# Editing a minibinder against a bacterial DUF1360 protein

The target is a DUF1360 domain-containing protein from bacteria.

Target sequence: MESAWYGLLLGALAVWRVSHLVHAEDGPWDMVARLRGAAGDGMAGRTMDCFYCLSLWIAAPVAAPLATGWLHFFLLWPALSGAAILMERAHAALGPEEH

Starting binder: PPKEEEREEFVDAVFLKGMAAHMKFVGAVMTIKQEVAEKAEELSEEEREELEEEAERTITSLTTEHAAYHPSAILSVIIYAEALDN

Co-folded model of the target and the binder:
Amino acid sequence: MESAWYGLLLGALAVWRVSHLVHAEDGPWDMVARLRGAAGDGMAGRTMDCFYCLSLWIAAPVAAPLATGWLHFFLLWPALSGAAILMERAHAALGPEEH
Amino acid sequence: PPKEEEREEFVDAVFLKGMAAHMKFVGAVMTIKQEVAEKAEELSEEEREELEEEAERTITSLTTEHAAYHPSAILSVIIYAEALDN
Repeated sequence: MESAWYGLLLGALAVWRVSHLVHAEDGPWDMVARLRGAAGDGMAGRTMDCFYCLSLWIAAPVAAPLATGWLHFFLLWPALSGAAILMERAHAALGPEEH
Repeated sequence: PPKEEEREEFVDAVFLKGMAAHMKFVGAVMTIKQEVAEKAEELSEEEREELEEEAERTITSLTTEHAAYHPSAILSVIIYAEALDN
């Protein structure tokens, strides 16, 4: 109960980290870059190119263990996605110049 | 069809299977939680704790299985796609 904020913070960070990995990073042994190349312009590729879409997909399995019921899940799921998006925009603001 | 199109179709098939796995995982976890909440209303504190611990173990097992699916799927995609290029 009182650790609900801890779960929310961990969940949001996890969603952001995985989303950023899939969206923008090469991954170990370039596995993510190779996956992105294989996906091309298909449905999977378009999803990987859209951070907002990725964060929504990744947030669902993160939200389910954290939720206490279906109503809580349907609120938590988009909330985690939104938090990841904010973290991504903050990360971009603190990172290297654009490019 | 070109190799690129065939590769995209394979990856999309794996992606759709992954979407189904996502939905099944979420459904299973939420169903377990709902069942526990319903049964807990008629249980002693000790019995409720035991039920909740069993549910937590089951959810942890499902989470581990679901997480393990993803590296497998990624590796399969890479192997297949690179086999097409060679």

Every structure here is a computed model of binder and target together, and every outcome is predicted from those models rather than measured.

## Along the binder's first helix

Q: Binder G27 grazes target W70, while P71, on the binder's second helix, has no lasting target contact. What follows from G27->S with P71->I?

A: The variant ranks better and becomes the current lead. S27 still only grazes W70 and I71 gains no partner, so contacts do not explain the result. Replacing glycine and proline may steady the helices.

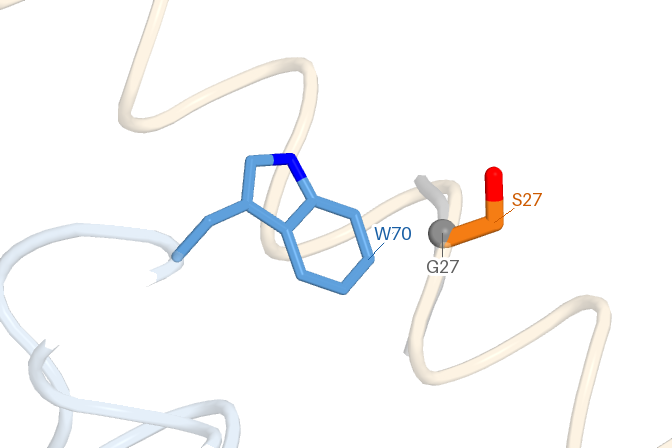
G27->S beside target W70, with the old side chain gray, the new one orange and target residues blue. The close-ups each come from a single predicted structure, whose polar contacts are dashed; the discussion ignores those that don't recur across predictions.

Q: Binder E8 rests against target G40 and D41 and hydrogen-bonds to the D41 backbone. Binder D12 meets target G42 and M43 and bonds to the backbone of M43 and A44. How do E8->Y and D12->L fare?

A: Predicted affinity is far lower, and the binder cannot be placed reliably. Losing both carboxylates probably releases the target's backbone, though the edits cannot be judged separately.

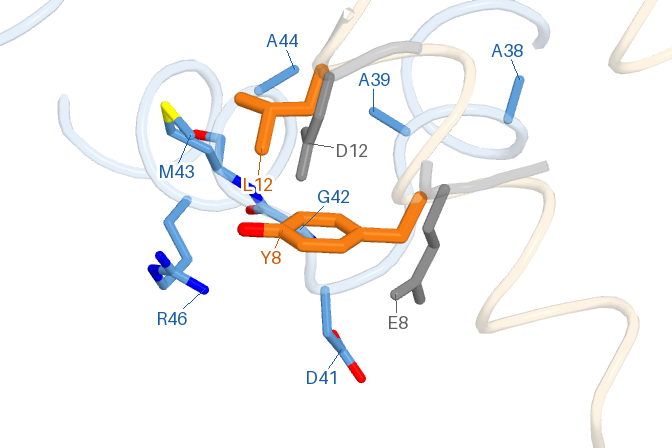
E8->Y and D12->L, laid onto the earlier design's pose, near target D41, G42, M43 and A44.

Q: Binder Q34 brushes target W70, and binder S61 has no regular partner. What about Q34->E with S61->L?

A: The ranking hardly moves, and neither edit is kept. E34 now leans on W70 and hydrogen-bonds to it, but the cost of drawing a charge away from water may offset that bond.

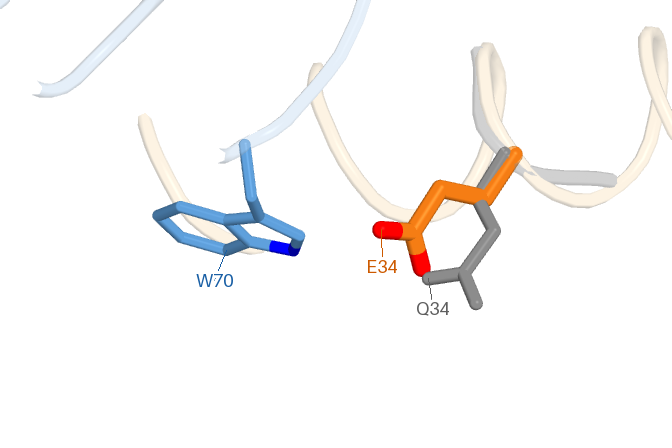
Q34->E beside target W70.

Q: Binder H22 touches target W57 and P61 and bonds to the W57 backbone, while binder F25 covers target P61 and P65. What do H22->P and F25->Y do?

A: This pair comes out behind in the prediction. Both positions keep their neighbors, but the hydrogen bond disappears, and binder E8 no longer rests against target G40 and D41. A proline in mid-helix could distort the binding face, although the tyrosine may also contribute.

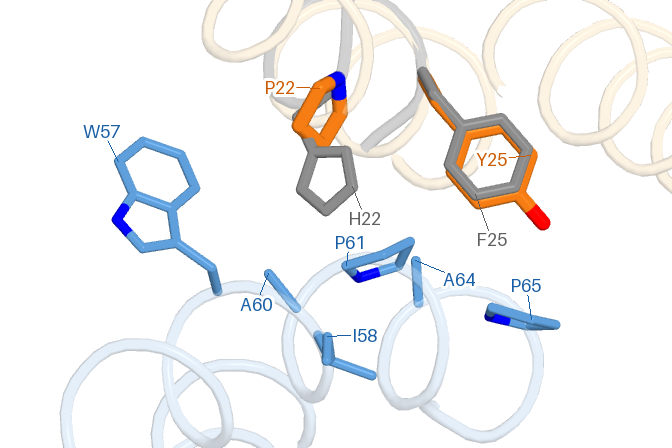
H22->P and F25->Y among target W57, P61 and P65.

Q: Across on the second helix, binder H66 just reaches target P61. Does H66->N matter?

A: It ranks worse. N66 has no lasting target contact, so the histidine ring may provide useful cover at the edge or support the binder's own fold.

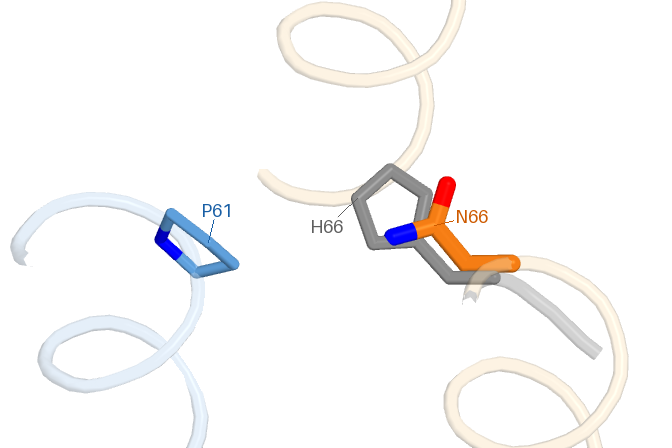
H66->N near target P61.

## Around the target's G40 to G42 loop

Q: Binder E8 bonds to the backbone of target D41, close to that residue's own negative charge, and binder L16 touches target M43. What comes of E8->K with L16->I?

A: Predicted affinity is about the same, so the current lead stays. K8 forms a salt bridge with D41 and touches target G42, while I16 keeps M43. The better charge pairing may simply replace the lost backbone bond.

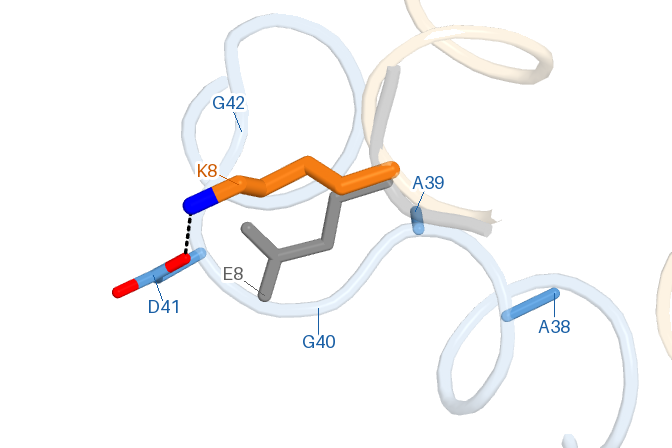
E8->K beside target G40, D41 and G42.

Q: Binder R7 lies against target A38, next to binder E8 and its hold on the loop. How does the design take R7->A and E8->P?

A: It ranks far worse, with no dependable bound arrangement. Proline cannot supply glutamate's hydrogen bond and may disturb the helix, while alanine has much less reach than arginine.

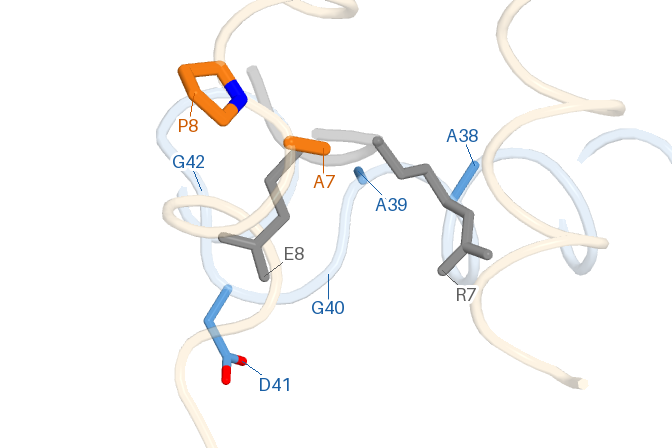
R7->A and E8->P, laid onto the earlier design's pose, near target A38, G40 and D41.

Q: Binder R7 touches target A38, and binder E82 forms a salt bridge with target R34. What is the effect of R7->V with E82->K?

A: The pair is expected to reduce affinity. V7 keeps A38, but K82 loses the bridge, and binder E8 shifts its backbone bond from target D41 to G42. A positive charge facing R34 is a plausible cause, though not an isolated one.

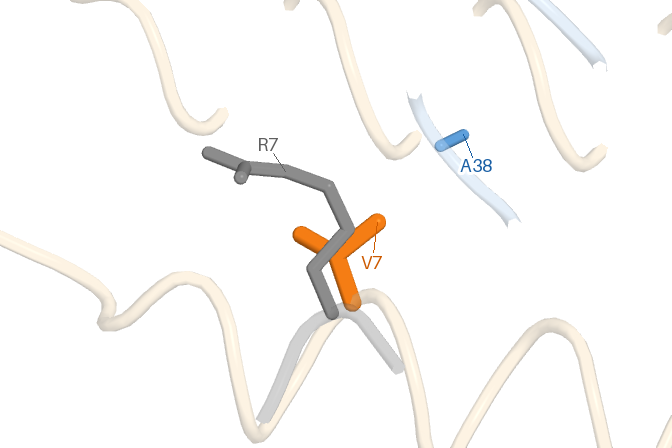
R7->V beside target A38.

Q: Binder V11 sits on target A38 and A39, and binder H22 contacts target P61 and W57, including the W57 backbone. Where do V11->A and H22->T leave the design?

A: It comes out ahead in the prediction, and both edits join the current lead. A11 keeps only A39, T22 keeps only P61, and binder R7 eases off A38. Meanwhile binder I78 gains target L35, and binder A81 gains target A38. Smaller side chains may let the second helix settle closer, but neither edit can be credited alone.

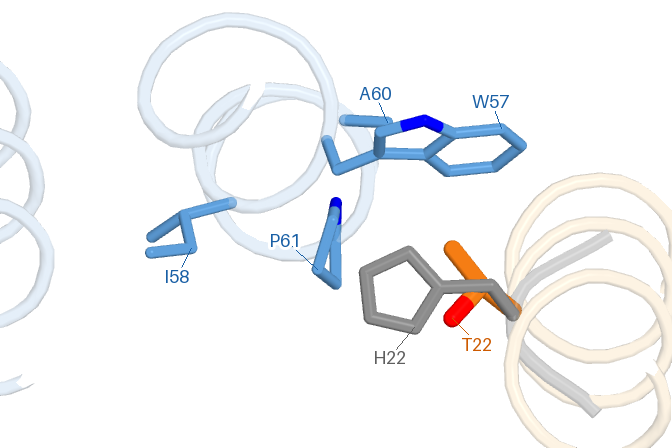
H22->T near target W57 and P61.

## The nonpolar face and its surroundings

Q: Binder F15 lies across target M43, A44 and T47, and binder Q34 skims target W70. What happens with F15->W and Q34->E?

A: Predicted affinity is lower. W15 keeps the same neighbors, and E34 again bonds to W70. Since the earlier variant containing Q34->E changed little, tryptophan's bulk is the likelier explanation.

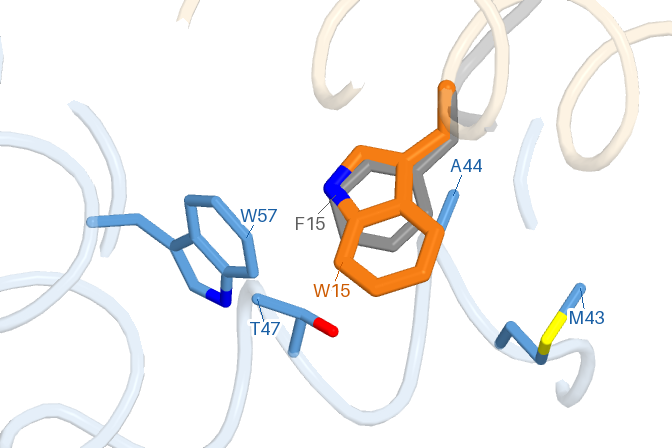
F15->W among target M43, A44 and T47.

Q: With binder F15 on that same patch and binder I74 against target L35, how do F15->L and I74->E compare?

A: They fall far behind in the prediction. L15 holds M43 and A44 but loses T47, E74 remains against L35, and binder E8 slips off target G40. Reduced coverage and a charge pressed against leucine could both be costly.

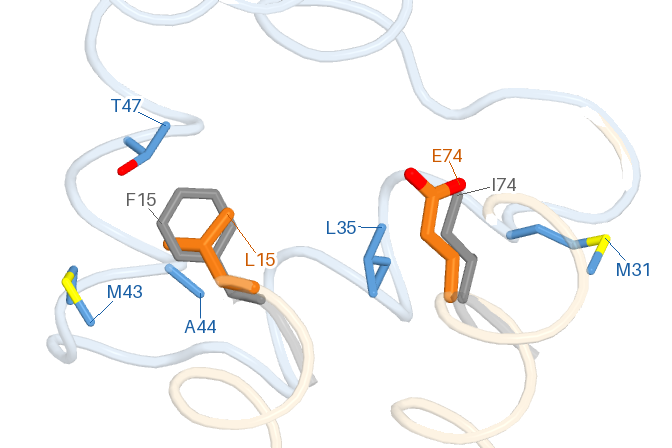
F15->L and I74->E with target L35, M43, A44 and T47.

Q: Binder P1, in the loop at the start of the chain, makes no sustained target contact. What does P1->G do?

A: The variant ranks better and takes over as the current lead. G1 has no steady partner either, so the interface offers no explanation.

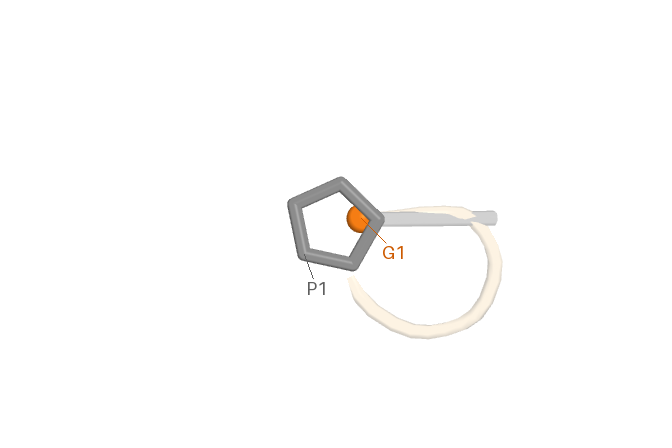
P1->G, with no target residue close enough to be drawn.

Q: Binder L75 rests on target M31. What changes with L75->F?

A: The prediction is essentially level, and leucine stays. F75 also rests on M31, suggesting that the larger ring finds little more to use.

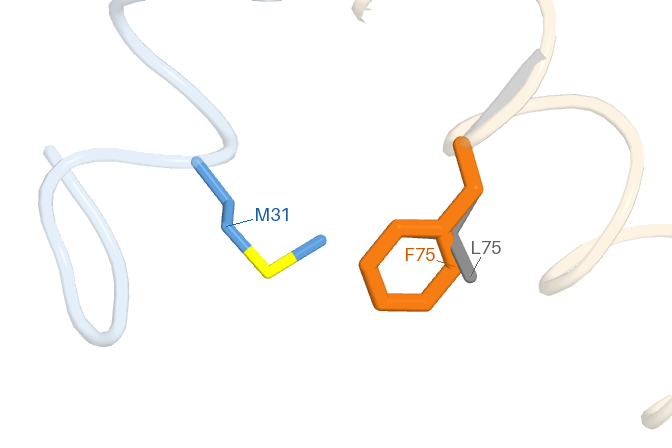
L75->F beside target M31.

Q: Binder D12 touches target G42 and M43 and bonds to the backbone of M43 and A44, while binder E52 has no regular partner. How do D12->I and E52->W turn out?

A: They are expected to reduce affinity sharply. I12 retains only nonpolar contact with M43, binder E8 no longer leans on target D41, and W52 finds no partner. The lost backbone bonds are the likely cause, consistent with the variant containing D12->L, although both variants carry a second edit.

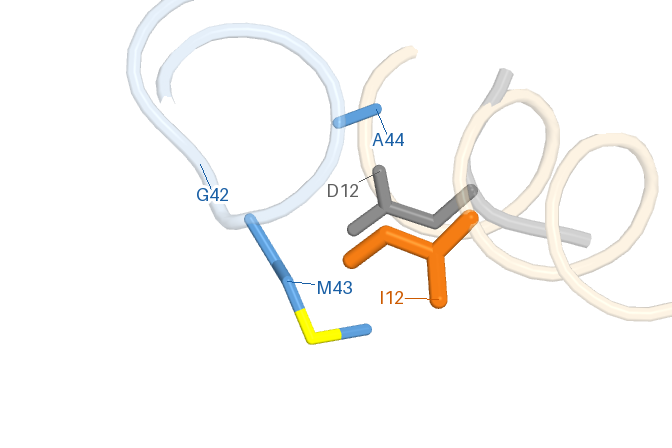
D12->I beside target G42, M43 and A44.

## Contacts on both binder helices

Q: Binder H66 makes only glancing contact with target P61. What about H66->F?

A: It ranks about the same and is not kept. F66 sits more fully on P61. Given the result with asparagine, a ring here may be useful, with little to gain from closer contact.

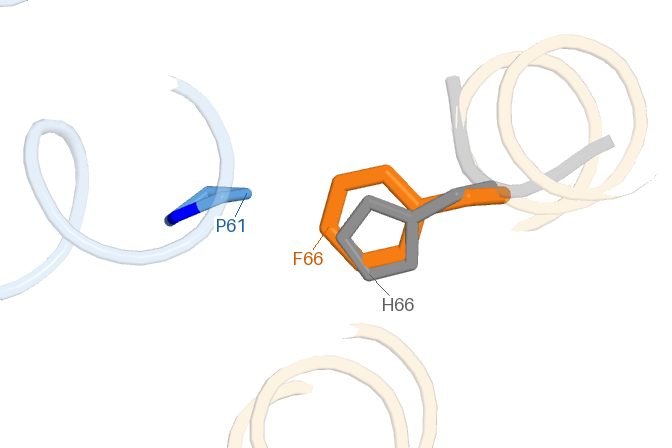
H66->F beside target P61.

Q: In the current lead, binder R7 only brushes target A38. How does R7->Y fare?

A: Predicted affinity is lower, even though Y7 makes fuller contact with A38. The contacts do not account for this; arginine may better suit the acidic stretch of binder helix around it.

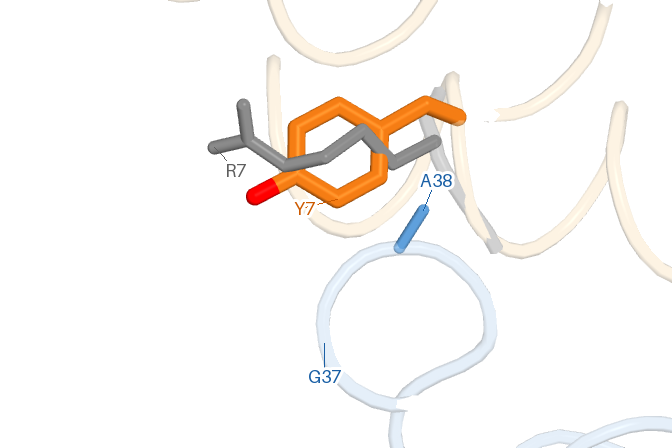
R7->Y near target G37 and A38.

Q: Binder M19 touches target W57. Binder K33 lies against target P65 and bonds to the backbone of A64, P65 and A67. What results from M19->V with K33->W?

A: The variant roughly ties with the current lead, which stays. V19 keeps W57, while W33 retains only the A67 bond and adds contact with target T68. Target A64 trades binder V29 for binder F25, and binder V26 loses target A60. These gains and losses may cancel.

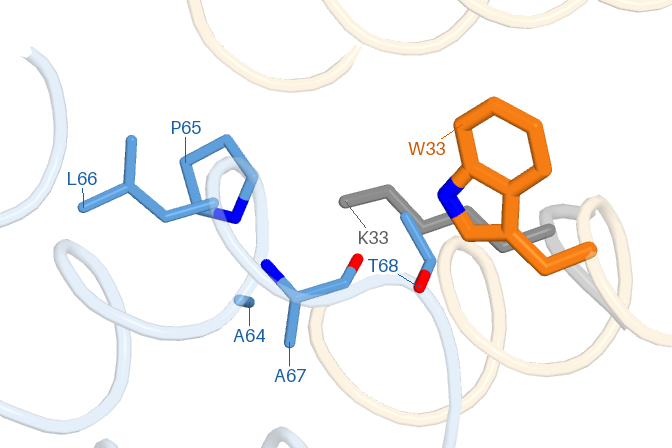
K33->W near target A64, P65, A67 and T68.

Q: Binder V77 sits against target L35. What does V77->K bring?

A: It comes out behind in the prediction. K77 still meets L35, binder R7 regains target A38, and binder A11 loses target A39. Lysine's charge probably suits this nonpolar patch poorly.

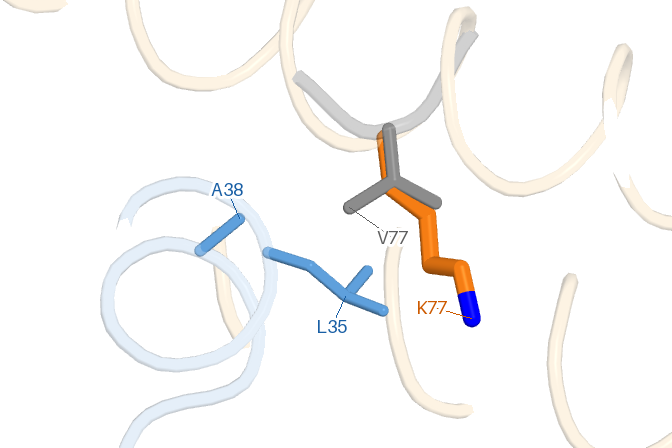
V77->K beside target L35 and A38.

Q: Binder F15 covers target M43, A44 and T47, and binder S27 grazes target W70. Where do F15->Y and S27->I land?

A: Predicted affinity is little changed, and neither edit is adopted. Y15 keeps the patch and adds a hydrogen bond to T47, while I27 still only grazes W70. The new bond may merely replace one with water.

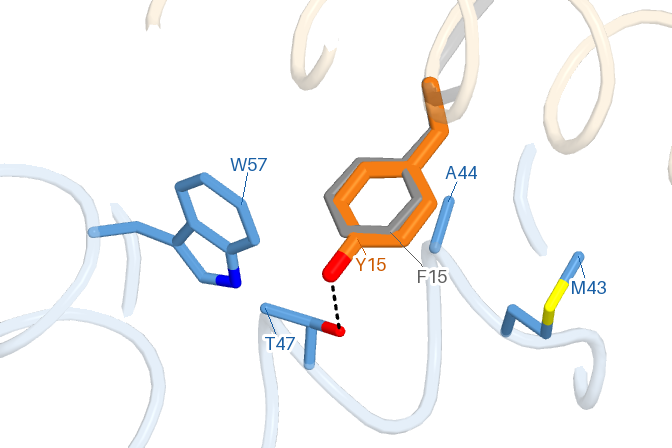
F15->Y among target M43, A44 and T47.

## The whole interface

The best design carries P1->G, V11->A, H22->T, G27->S and P71->I. It ranks far better than the starting binder, and its interface is modeled with confidence.

Final binder: GPKEEEREEFADAVFLKGMAATMKFVSAVMTIKQEVAEKAEELSEEEREELEEEAERTITSLTTEHAAYHISAILSVIIYAEALDN

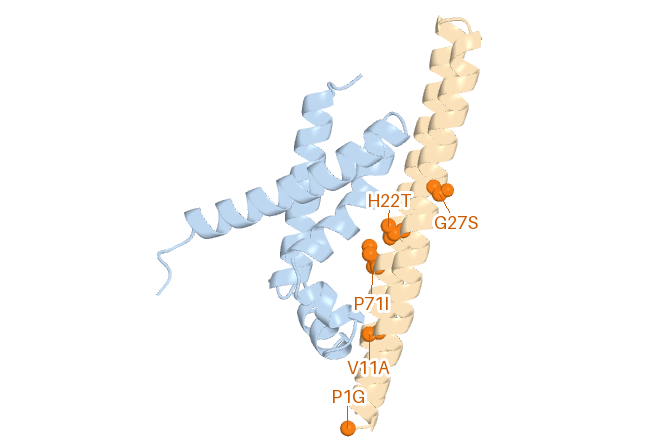
The final complex, with the target pale blue, the binder pale orange and side chains that differ from the start as orange spheres.

The predictions favor a mostly nonpolar face with a few polar anchors. On the first helix, binder position 15 suits phenylalanine or tyrosine over target M43, A44 and T47. Binder F25, V26, V29 and M30 cover the patch around target P61, A64, W70 and F73, though V26, V29 and M30 are untested. The smaller binder residues A11 and T22 are favored together. On the second helix, uncharged I74, L75, V77 and I78 suit target M31 and L35.

Among the polar contacts, the predictions most favor keeping binder D12 on the backbone of target M43 and A44. They also support binder E82 opposite target R34, and glutamate or lysine at binder position 8 beside target D41. They disfavor variants with prolines inside the binder's helices, charges against target L35, or a nonpolar replacement for binder D12. An extra hydrogen bond or a larger side chain is not by itself expected to enhance affinity.